# Side-chain substitutions in a minibinder against cytidyltransferase

This site on cytidyltransferase posed a mixed chemical problem. A partner had to satisfy the backbone hydrogen bonds of an exposed strand, cover a neighbouring aromatic patch, and accommodate a helix bearing both acidic and basic side chains.

Target sequence: MSGRIVVISGYFNPIHSGHLDYIDAASDLGDFLVVIINNDDQVKIKGSTPFMSEDERQRVVSSIKGVHYTYVSTDEDESVSNSLLNIYYLFRDNYDFIDMTFANGGDRKEGGIPEEEVCNRFGIKMAYNVGGEKTQSSSNLIKEAQDNGAI

Starting 92-residue minibinder: MILDEFEVEVLGVKAPEWLEKSEDGKERAVKMRFKPPRKESKLNYEFQRAMFKGLLKLHELVKQDEETLLKAFEEVKKEAEEVLKKLKEKAQ

Here is the predicted structure of the unmutated complex.
């Protein structure tokens, strides 16, 4: 594939404008954007509850401008390492050379990312601080709602 | 059966309205959402490969006229169905 492939992941639980900034920035890094959606079991492992099912979260994210391929994670831990590797092999089965970047938002820092091993082993580039400074978070929205008595 | 666990949808091939809004290919992209079965298998991977190859073909054709793109989409669907049929026969 002669284009640049960008892969991101997220829970999108619930989705908010910070996710859109992240997706927009990731889309601008390349020509083909893949979004891995953390599954409902991973939401629970993280200590949260799915506000929308993985199917609904995937459908919403798939409709966003710039997103070409969405993939519901098959990983059983808090990472998307196996899903990322599966996607890598899907491209490698079709192309001898691929230019792939795993893009991370501002809340993930170099050295603390579980997917680093897969990226390093298979020559997947890593990008950091994609989408710039975090302007919203799902946990902040929930806390504000609780503080205001809305929930 | 094992193959009944596949959930695949290809988006973006039938929207004249999105063609009018598109900026050269990026907004007029062929999209796919895929939910692989949680239990990985060789059969599941072979179906994933077929669908993904189809997506890449459609993505390369995204700038063609709507009729050409819809014909390619129908060919991809038919090819994927044939792969699924062969995989079901092997699973017997």
């Amino acid at each position: 594939m002669s284009g640049r492939i960008v892969v991101i992941s997220g829970y999108f639980n619930p989705i908010h404008s910070g996710h859109l900034d992240y997706i927009d920035a990731a889309s601008d890094l390349g020509d083909f954007l893949v979004v891995i959606i953390n599954n409902d079991d991973q939401v629970k492992i993280k200590g949260s509850t799915p506000f929308m099912s993985e199917d609904e979260r995937q459908r919403v994210v798939s409709s966003i401008k710039g997103v070409h391929y969405t993939y519901v994670s098959t990983d059983e831990d808090e990472s998307v390492s196996n899903s990322l590797l599966n996607i890598y092999y899907l491209f490698r089965d079709n192309y001898d050379f691929i230019d792939m970047t795993f893009a991370n938002g501002g809340d993930r820092k170099e050295g603390g990312i579980p997917e680093e091993e897969v990226c390093n082993r298979f020559g997947i580039k890593m990008a950091y601080n994609v989408g710039g400074e975090k302007t919203q978070s799902s946990s902040n929205l929930i806390k504000e709602a609780q503080d205001n008595g809305a929930i | 059966m094992i193959l009944d666990e596949f959930e695949v949808e290809v988006l973006g091939v039938k929207a004249p309205e999105w063609l009018e809004k598109s900026e050269d290919g990026k907004e007029r992209a062929v999209k796919m959402r895929f939910k692989p079965p949680r239990k990985e298998s060789k059969l599941n991977y072979e179906f994933q490969r077929a669908m993904f190859k189809g997506l890449l073909k459609l993505h390369e054709l995204v700038k063609q006229d709507e009729e050409t793109l819809l014909k390619a989409f129908e060919e991809v669907k038919k090819e994927a169905e044939e792969v699924l049929k062969k995989l079901k026969e092997k699973a017997q």

All structures and changes in binding were computed, and none was checked by experiment.

In the starting model, the binder's third strand paired with target His68, Thr70 and Val72. The following loop met target Asp41, Glu54 and Asp55, while the binder's first helix covered target Phe32, Tyr69, Leu90 and Phe91.

## K26S/V30T/F34V

Binder Phe34 lay against target Tyr69 and Tyr71, Val30 grazed target His68, and Lys26 had no lasting contact. Given K26S/V30T/F34V, predicted binding dropped sharply relative to the starting design. The variant could not be placed reliably. Valine may have been too short to reach the tyrosines, although its effect was not isolated.

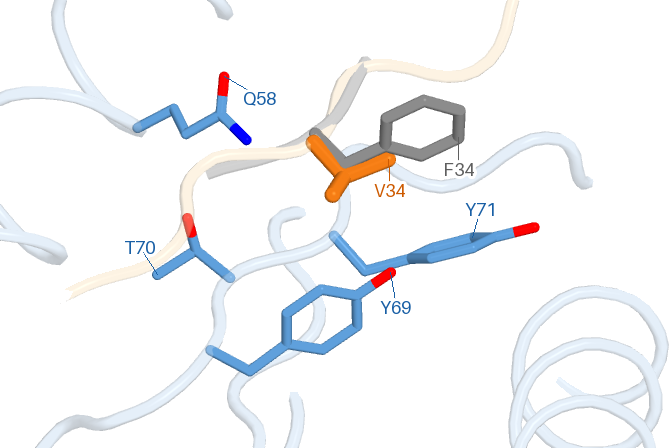
F34V beside target Gln58, Tyr69, Thr70 and Tyr71, with the old side chain gray, the new one orange and target residues blue. Dashes in these pictures mark polar contacts in a single prediction; the text counts only contacts that most of the models share.

## K31P/E40Y/L56F

Binder Lys31 hydrogen-bonded to the backbone of target Ser62 and Ile64, Glu40 brushed target Asn86, and Leu56 nestled among target Phe32, Phe91, Asn94 and Tyr95. According to the prediction, this variant bound far worse than the starting design. No dependable arrangement emerged. Proline could have distorted the strand, or phenylalanine crowded the aromatic patch.

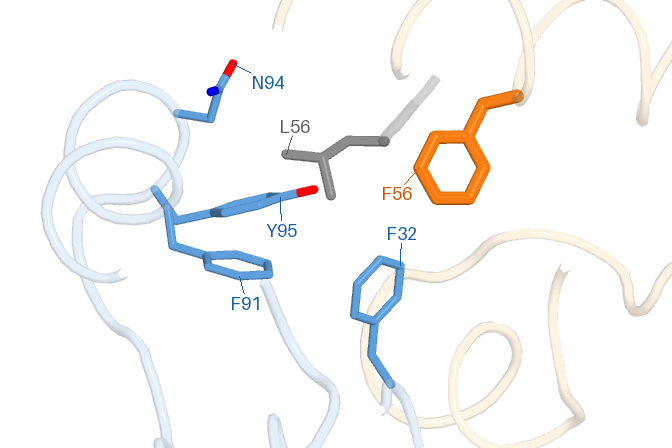
L56F, overlaid on the earlier design's pose, with target Phe32, Phe91, Asn94 and Tyr95.

## E40H

This step changed only binder Glu40, the loop residue bordering target Asn86. Computed binding resembled that of the starting design, which was kept. Histidine found no steady partner, although binder Gln48 gained a hydrogen bond to target Asn86. Position 40 appeared peripheral.

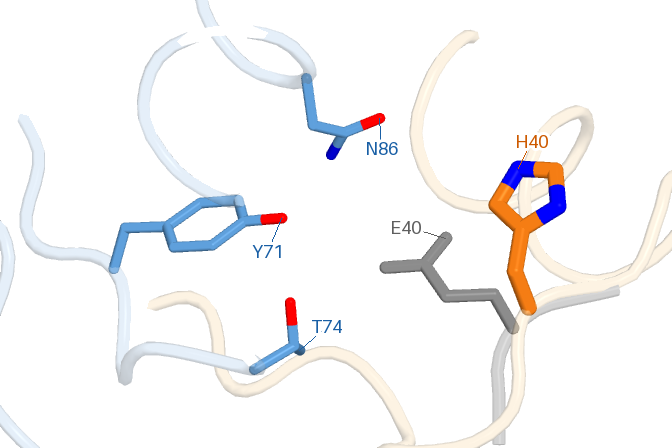
E40H near target Tyr71, Thr74 and Asn86.

## K26L/K31Q/M32V

Binder Met32 paired with target His68 and Thr70 through its backbone and rested on Tyr69. It was replaced along with the binder's hydrogen-bonding Lys31 and unengaged Lys26. Modelled binding fell far below that of the starting design, and the new contacts were uncertain. Shortening two adjacent side chains may have loosened the strand's hold.

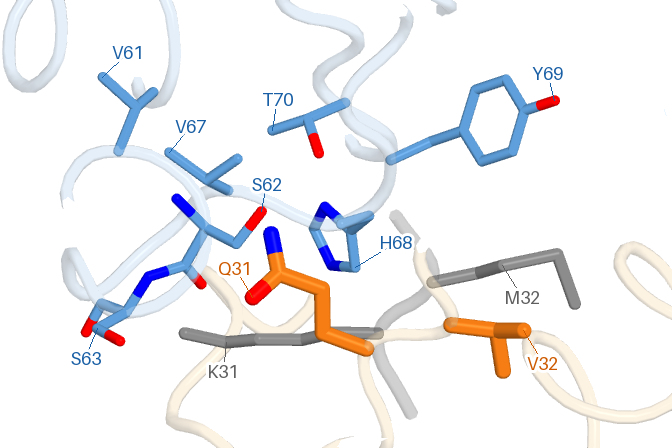
K31Q and M32V, overlaid on the earlier design's pose, with target Ser62, Val67, His68, Tyr69 and Thr70.

## R33T

Binder Arg33 lay along target Gln58, Arg59 and Ser62, placing two positive charges close together. The R33T variant was predicted to bind worse than the starting design. Removing the apparent repulsion was thus insufficient, and without a trustworthy model of the complex the loss remained unexplained.

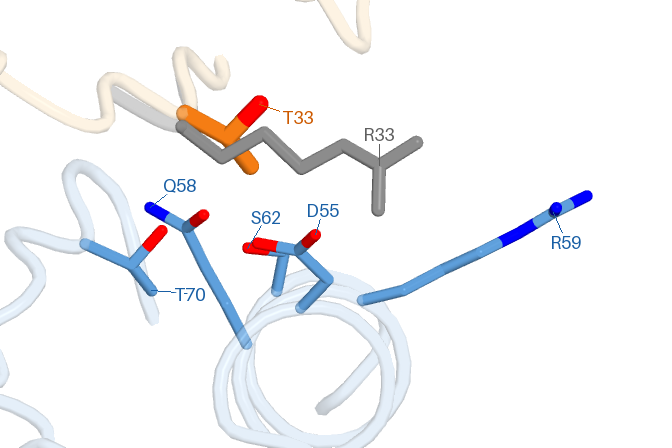
R33T with target Asp55, Gln58, Arg59, Ser62 and Thr70.

## F34M/Q48S/F52L

Binder Phe34 contacted target Tyr69 and Tyr71, Gln48 touched target Leu90, and Phe52 covered target Tyr69, Leu90 and Phe91. Predicted binding by this variant trailed that of the starting design by a wide margin. Its placement was unreliable, so no single substitution could be blamed.

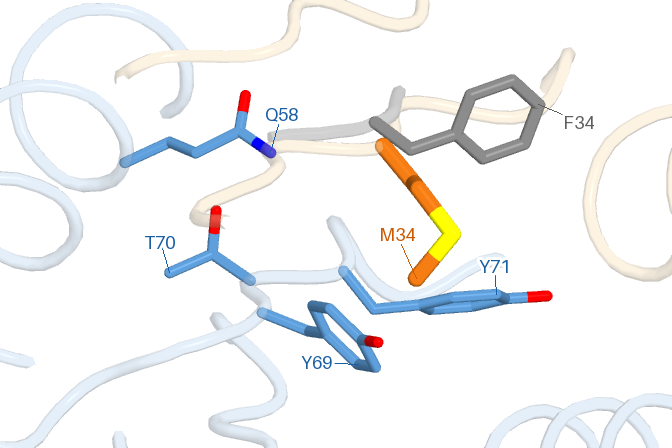
F34M with target Gln58, Tyr69, Thr70 and Tyr71.

## E40K

This substitution reversed the charge of binder Glu40, beside target Asn86. Predicted binding stayed level, and the starting design was retained. Lysine, like histidine, made no persistent contact, suggesting that charge mattered little here.

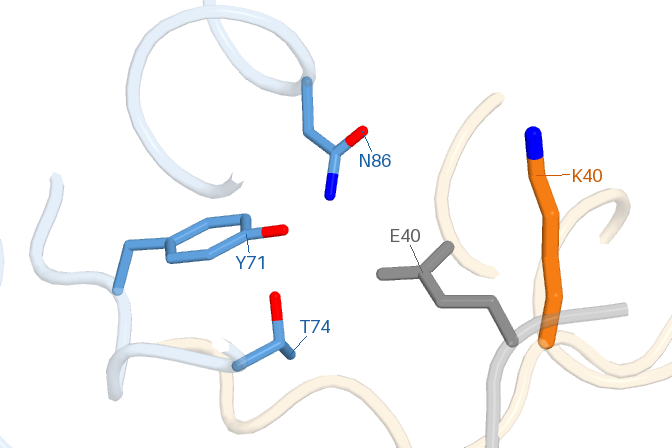
E40K near target Tyr71, Thr74 and Asn86.

## E27T/F34M/F52L

Binder Glu27 formed a salt bridge with target Lys65, while binder Phe34 and Phe52 both touched target Tyr69. According to the prediction, this variant bound far better than the starting design, and it became the best design so far.

Thr27 gave up the salt bridge, whereas Met34 and Leu52 preserved the phenylalanines' contacts. Binder Tyr45 gained a hydrogen bond to the backbone of target Tyr89, and binder Arg28 approached the like-charged target Lys65. Flexible aliphatic side chains may have suited the aromatic surface, but the same pair had fared badly alongside Q48S, so the gain could be assigned only to the combination.

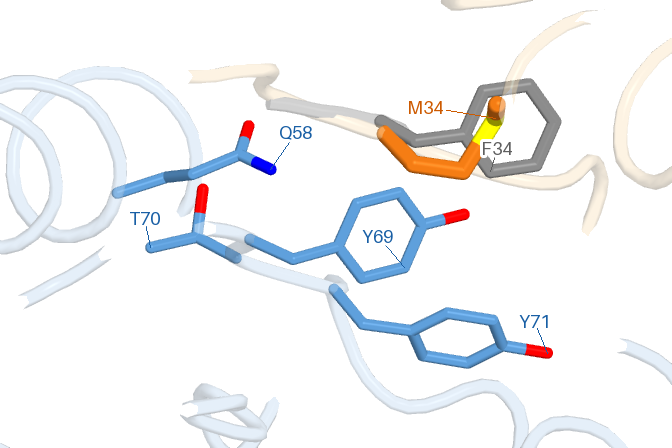
F34M beside target Gln58, Tyr69, Thr70 and Tyr71.

## E17M

Binder Glu17, on the second strand, had no stable contact with the target. Computed binding by the E17M variant far surpassed that of the best design so far, and the substitution was carried forward with the previous three.

Met17 also lacked a steady partner, but its neighbour Trp18 now leaned on target Ser62, and binder Arg28 no longer sat close to target Lys65. Binder Met34 lost contact with target Tyr71, and Lys31 lost a hydrogen bond to target Val67. The benefit was probably indirect, perhaps through a shift in the binder's sheet.

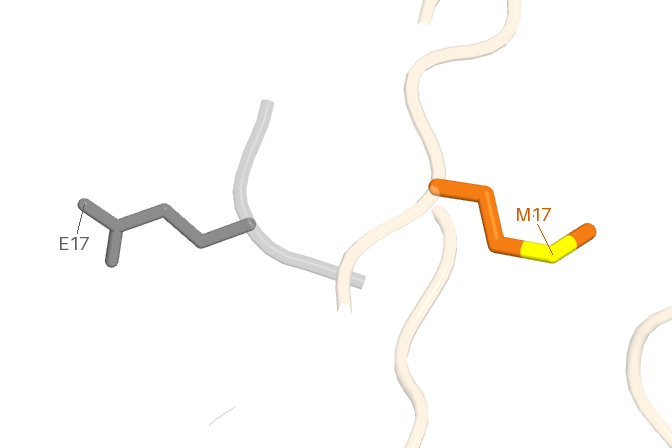
E17M, with the old binder overlaid on the new pose and no target residue near enough to draw.

## V8L/R33S/K42P

Of these binder residues, only Arg33 engaged the target, at Gln58, Arg59 and Ser62. Given V8L/R33S/K42P, predicted binding held level with the best design so far, and the substitutions were not kept. Ser33 left target Arg59 and hydrogen-bonded to Ser62 and Thr70, possibly trading packing for polar contacts of similar worth.

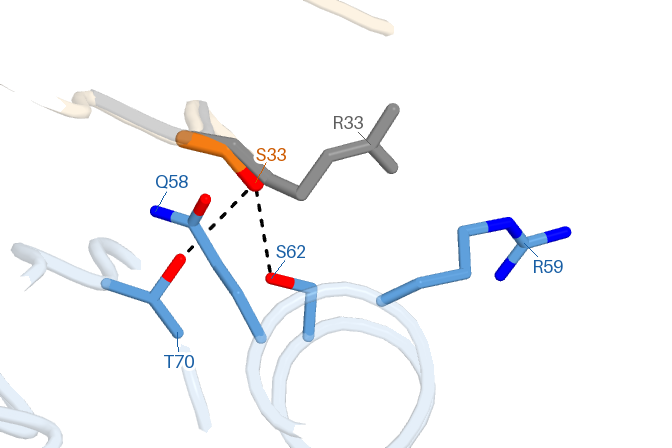
R33S with target Gln58, Arg59, Ser62 and Thr70.

## K35E

Binder Lys35, just beyond the third strand, touched target Val72 and formed salt bridges with Glu54 and Asp55. The K35E variant was predicted to bind far worse than the best design so far. Glu35 merely skimmed target Gln58, and binder Met34 lost its backbone hydrogen bond to target Val72. Repulsion from the two target carboxylates probably displaced the loop and frayed the strand pairing.

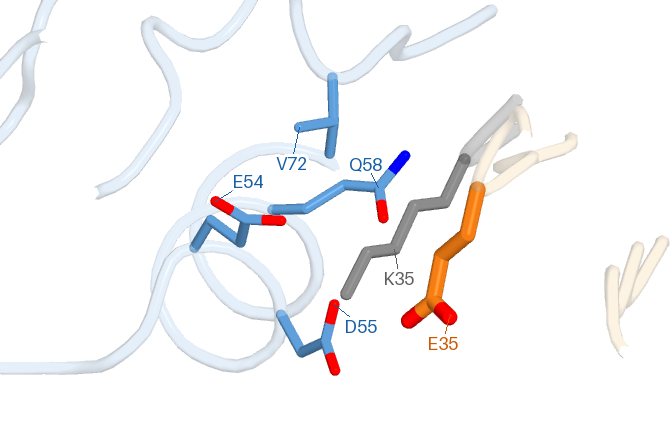
K35E with target Glu54, Asp55, Gln58 and Val72.

## M34P

The backbone of binder Met34 paired with target Thr70 and Val72. Modelled binding by the M34P variant trailed that of the best design so far. Proline kept the contacts with target Gln58 and Tyr69 but lost both pairing bonds, presumably because it lacks an amide hydrogen and constrains the backbone.

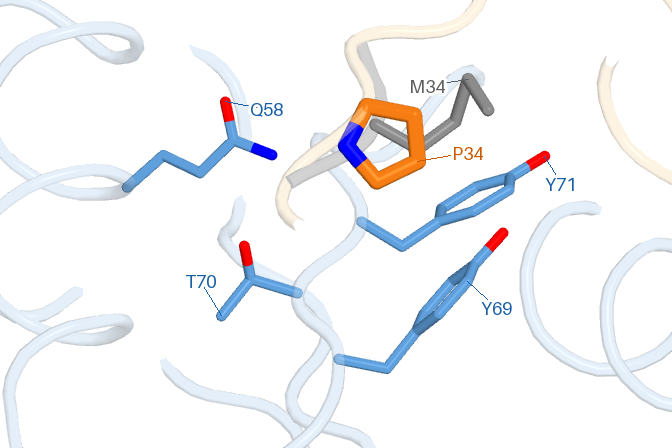
M34P with target Gln58, Tyr69, Thr70 and Tyr71.

## R33E/E40Q/Q48S

Binder Arg33 adjoined target Arg59, Glu40 lightly touched target Thr74 and Asn86, and Gln48 met target Leu90. With all three replaced, predicted binding stayed level, leaving the best design so far unchanged. Glu33 formed a salt bridge with target Arg59, Gln40 remained marginal, and Ser48 still reached target Leu90. The new charge pair may have barely repaid the cost of shedding water.

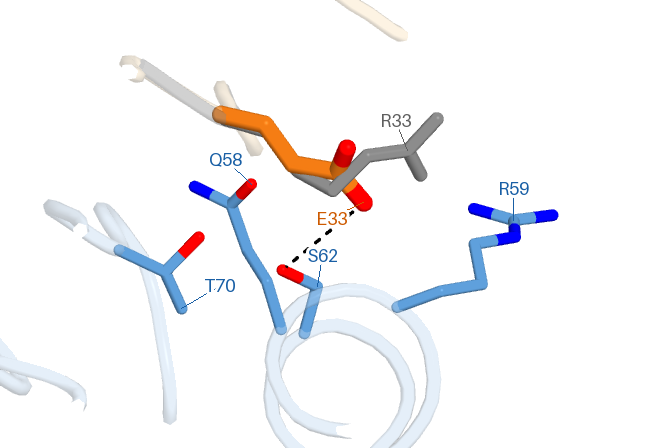
R33E with target Gln58, Arg59, Ser62 and Thr70.

## R33E/E60A/K63N

Here binder Arg33, beside target Arg59, was replaced together with Glu60, which grazed target Met1 and Tyr95, and the unengaged Lys63. According to the prediction, the variant bound about as well as the best design so far, which was retained. Glu33 hydrogen-bonded to target Ser62 without bridging to Arg59, suggesting that this salt bridge was easily lost. Neither Ala60 nor Asn63 held a contact.

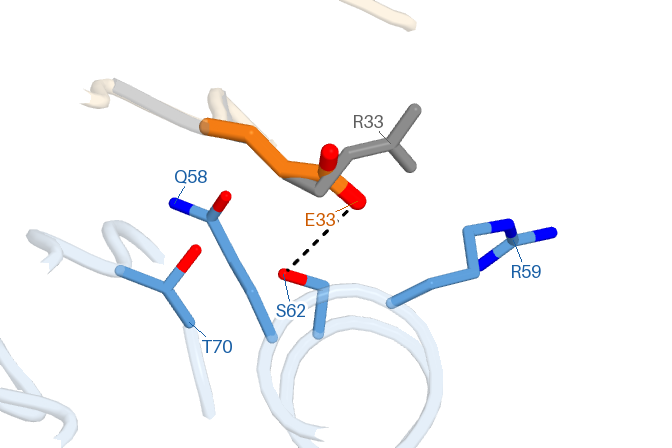
R33E beside target Gln58, Arg59, Ser62 and Thr70.

## M32T/R33N/Q48I

Binder Met32 rested on target Tyr69, Arg33 on target Gln58, Arg59 and Ser62, and Gln48 on target Leu90. Computed binding by this variant lagged far behind that of the best design so far. Thr32 kept the backbone pairing but lost target Tyr69, Asn33 made the same contacts as the tolerated serine, and Ile48 still touched target Leu90. Lost packing at position 32 was a plausible but unisolated cause.

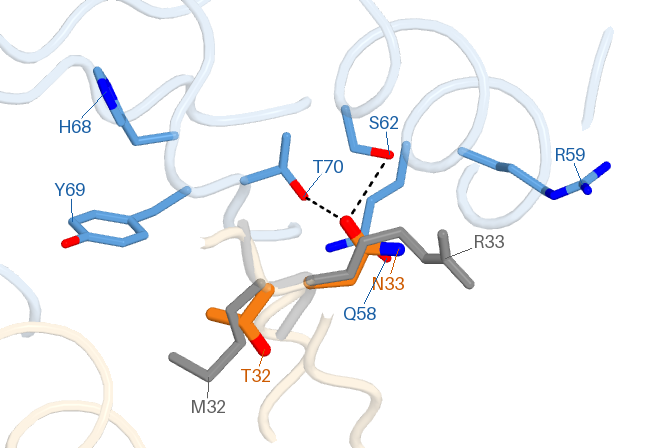
R33N and M32T with target Gln58, Arg59, Ser62, His68, Tyr69 and Thr70.

## E17M/E27T/F34M/F52L

The best design overall carried these four substitutions and was predicted, with a confidently modelled interface, to bind far better than the starting design.

Final sequence: MILDEFEVEVLGVKAPMWLEKSEDGKTRAVKMRMKPPRKESKLNYEFQRAMLKGLLKLHELVKQDEETLLKAFEEVKKEAEEVLKKLKEKAQ

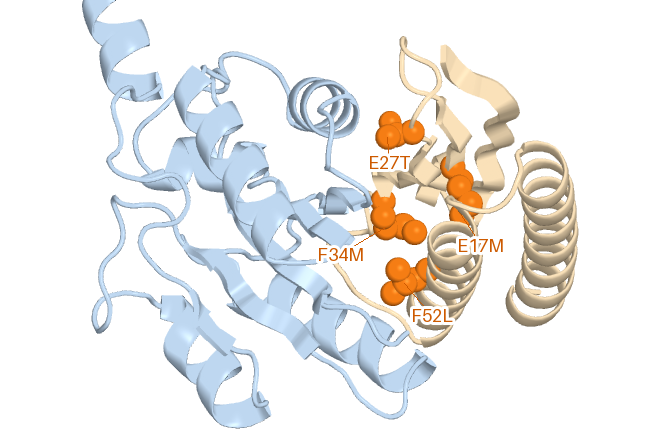
The final complex, with the target pale blue, the binder pale orange and the substituted side chains as orange spheres.

The predictions favored a binder whose backbone at positions 32 and 34 paired with target His68, Thr70 and Val72, with long hydrophobic side chains over Tyr69. They favored a positive charge at binder position 35, facing target Glu54 and Asp55. Methionine at position 17 helped without a steady contact of its own, while Thr27, Met34 and Leu52 helped as a set.

The favored design also covered the target's aromatic patch with Leu52, Leu55 and Leu56, and made polar contacts through Lys31, Arg38, Tyr45 and His59, although none of these was tested alone. Binder position 40 accepted either charge, and position 33 accepted serine or glutamate in combinations, though threonine alone fared worse. The predictions disfavored an acid at position 35, proline in the pairing strand, and every combination that placed a short, branched side chain at position 32 or 34.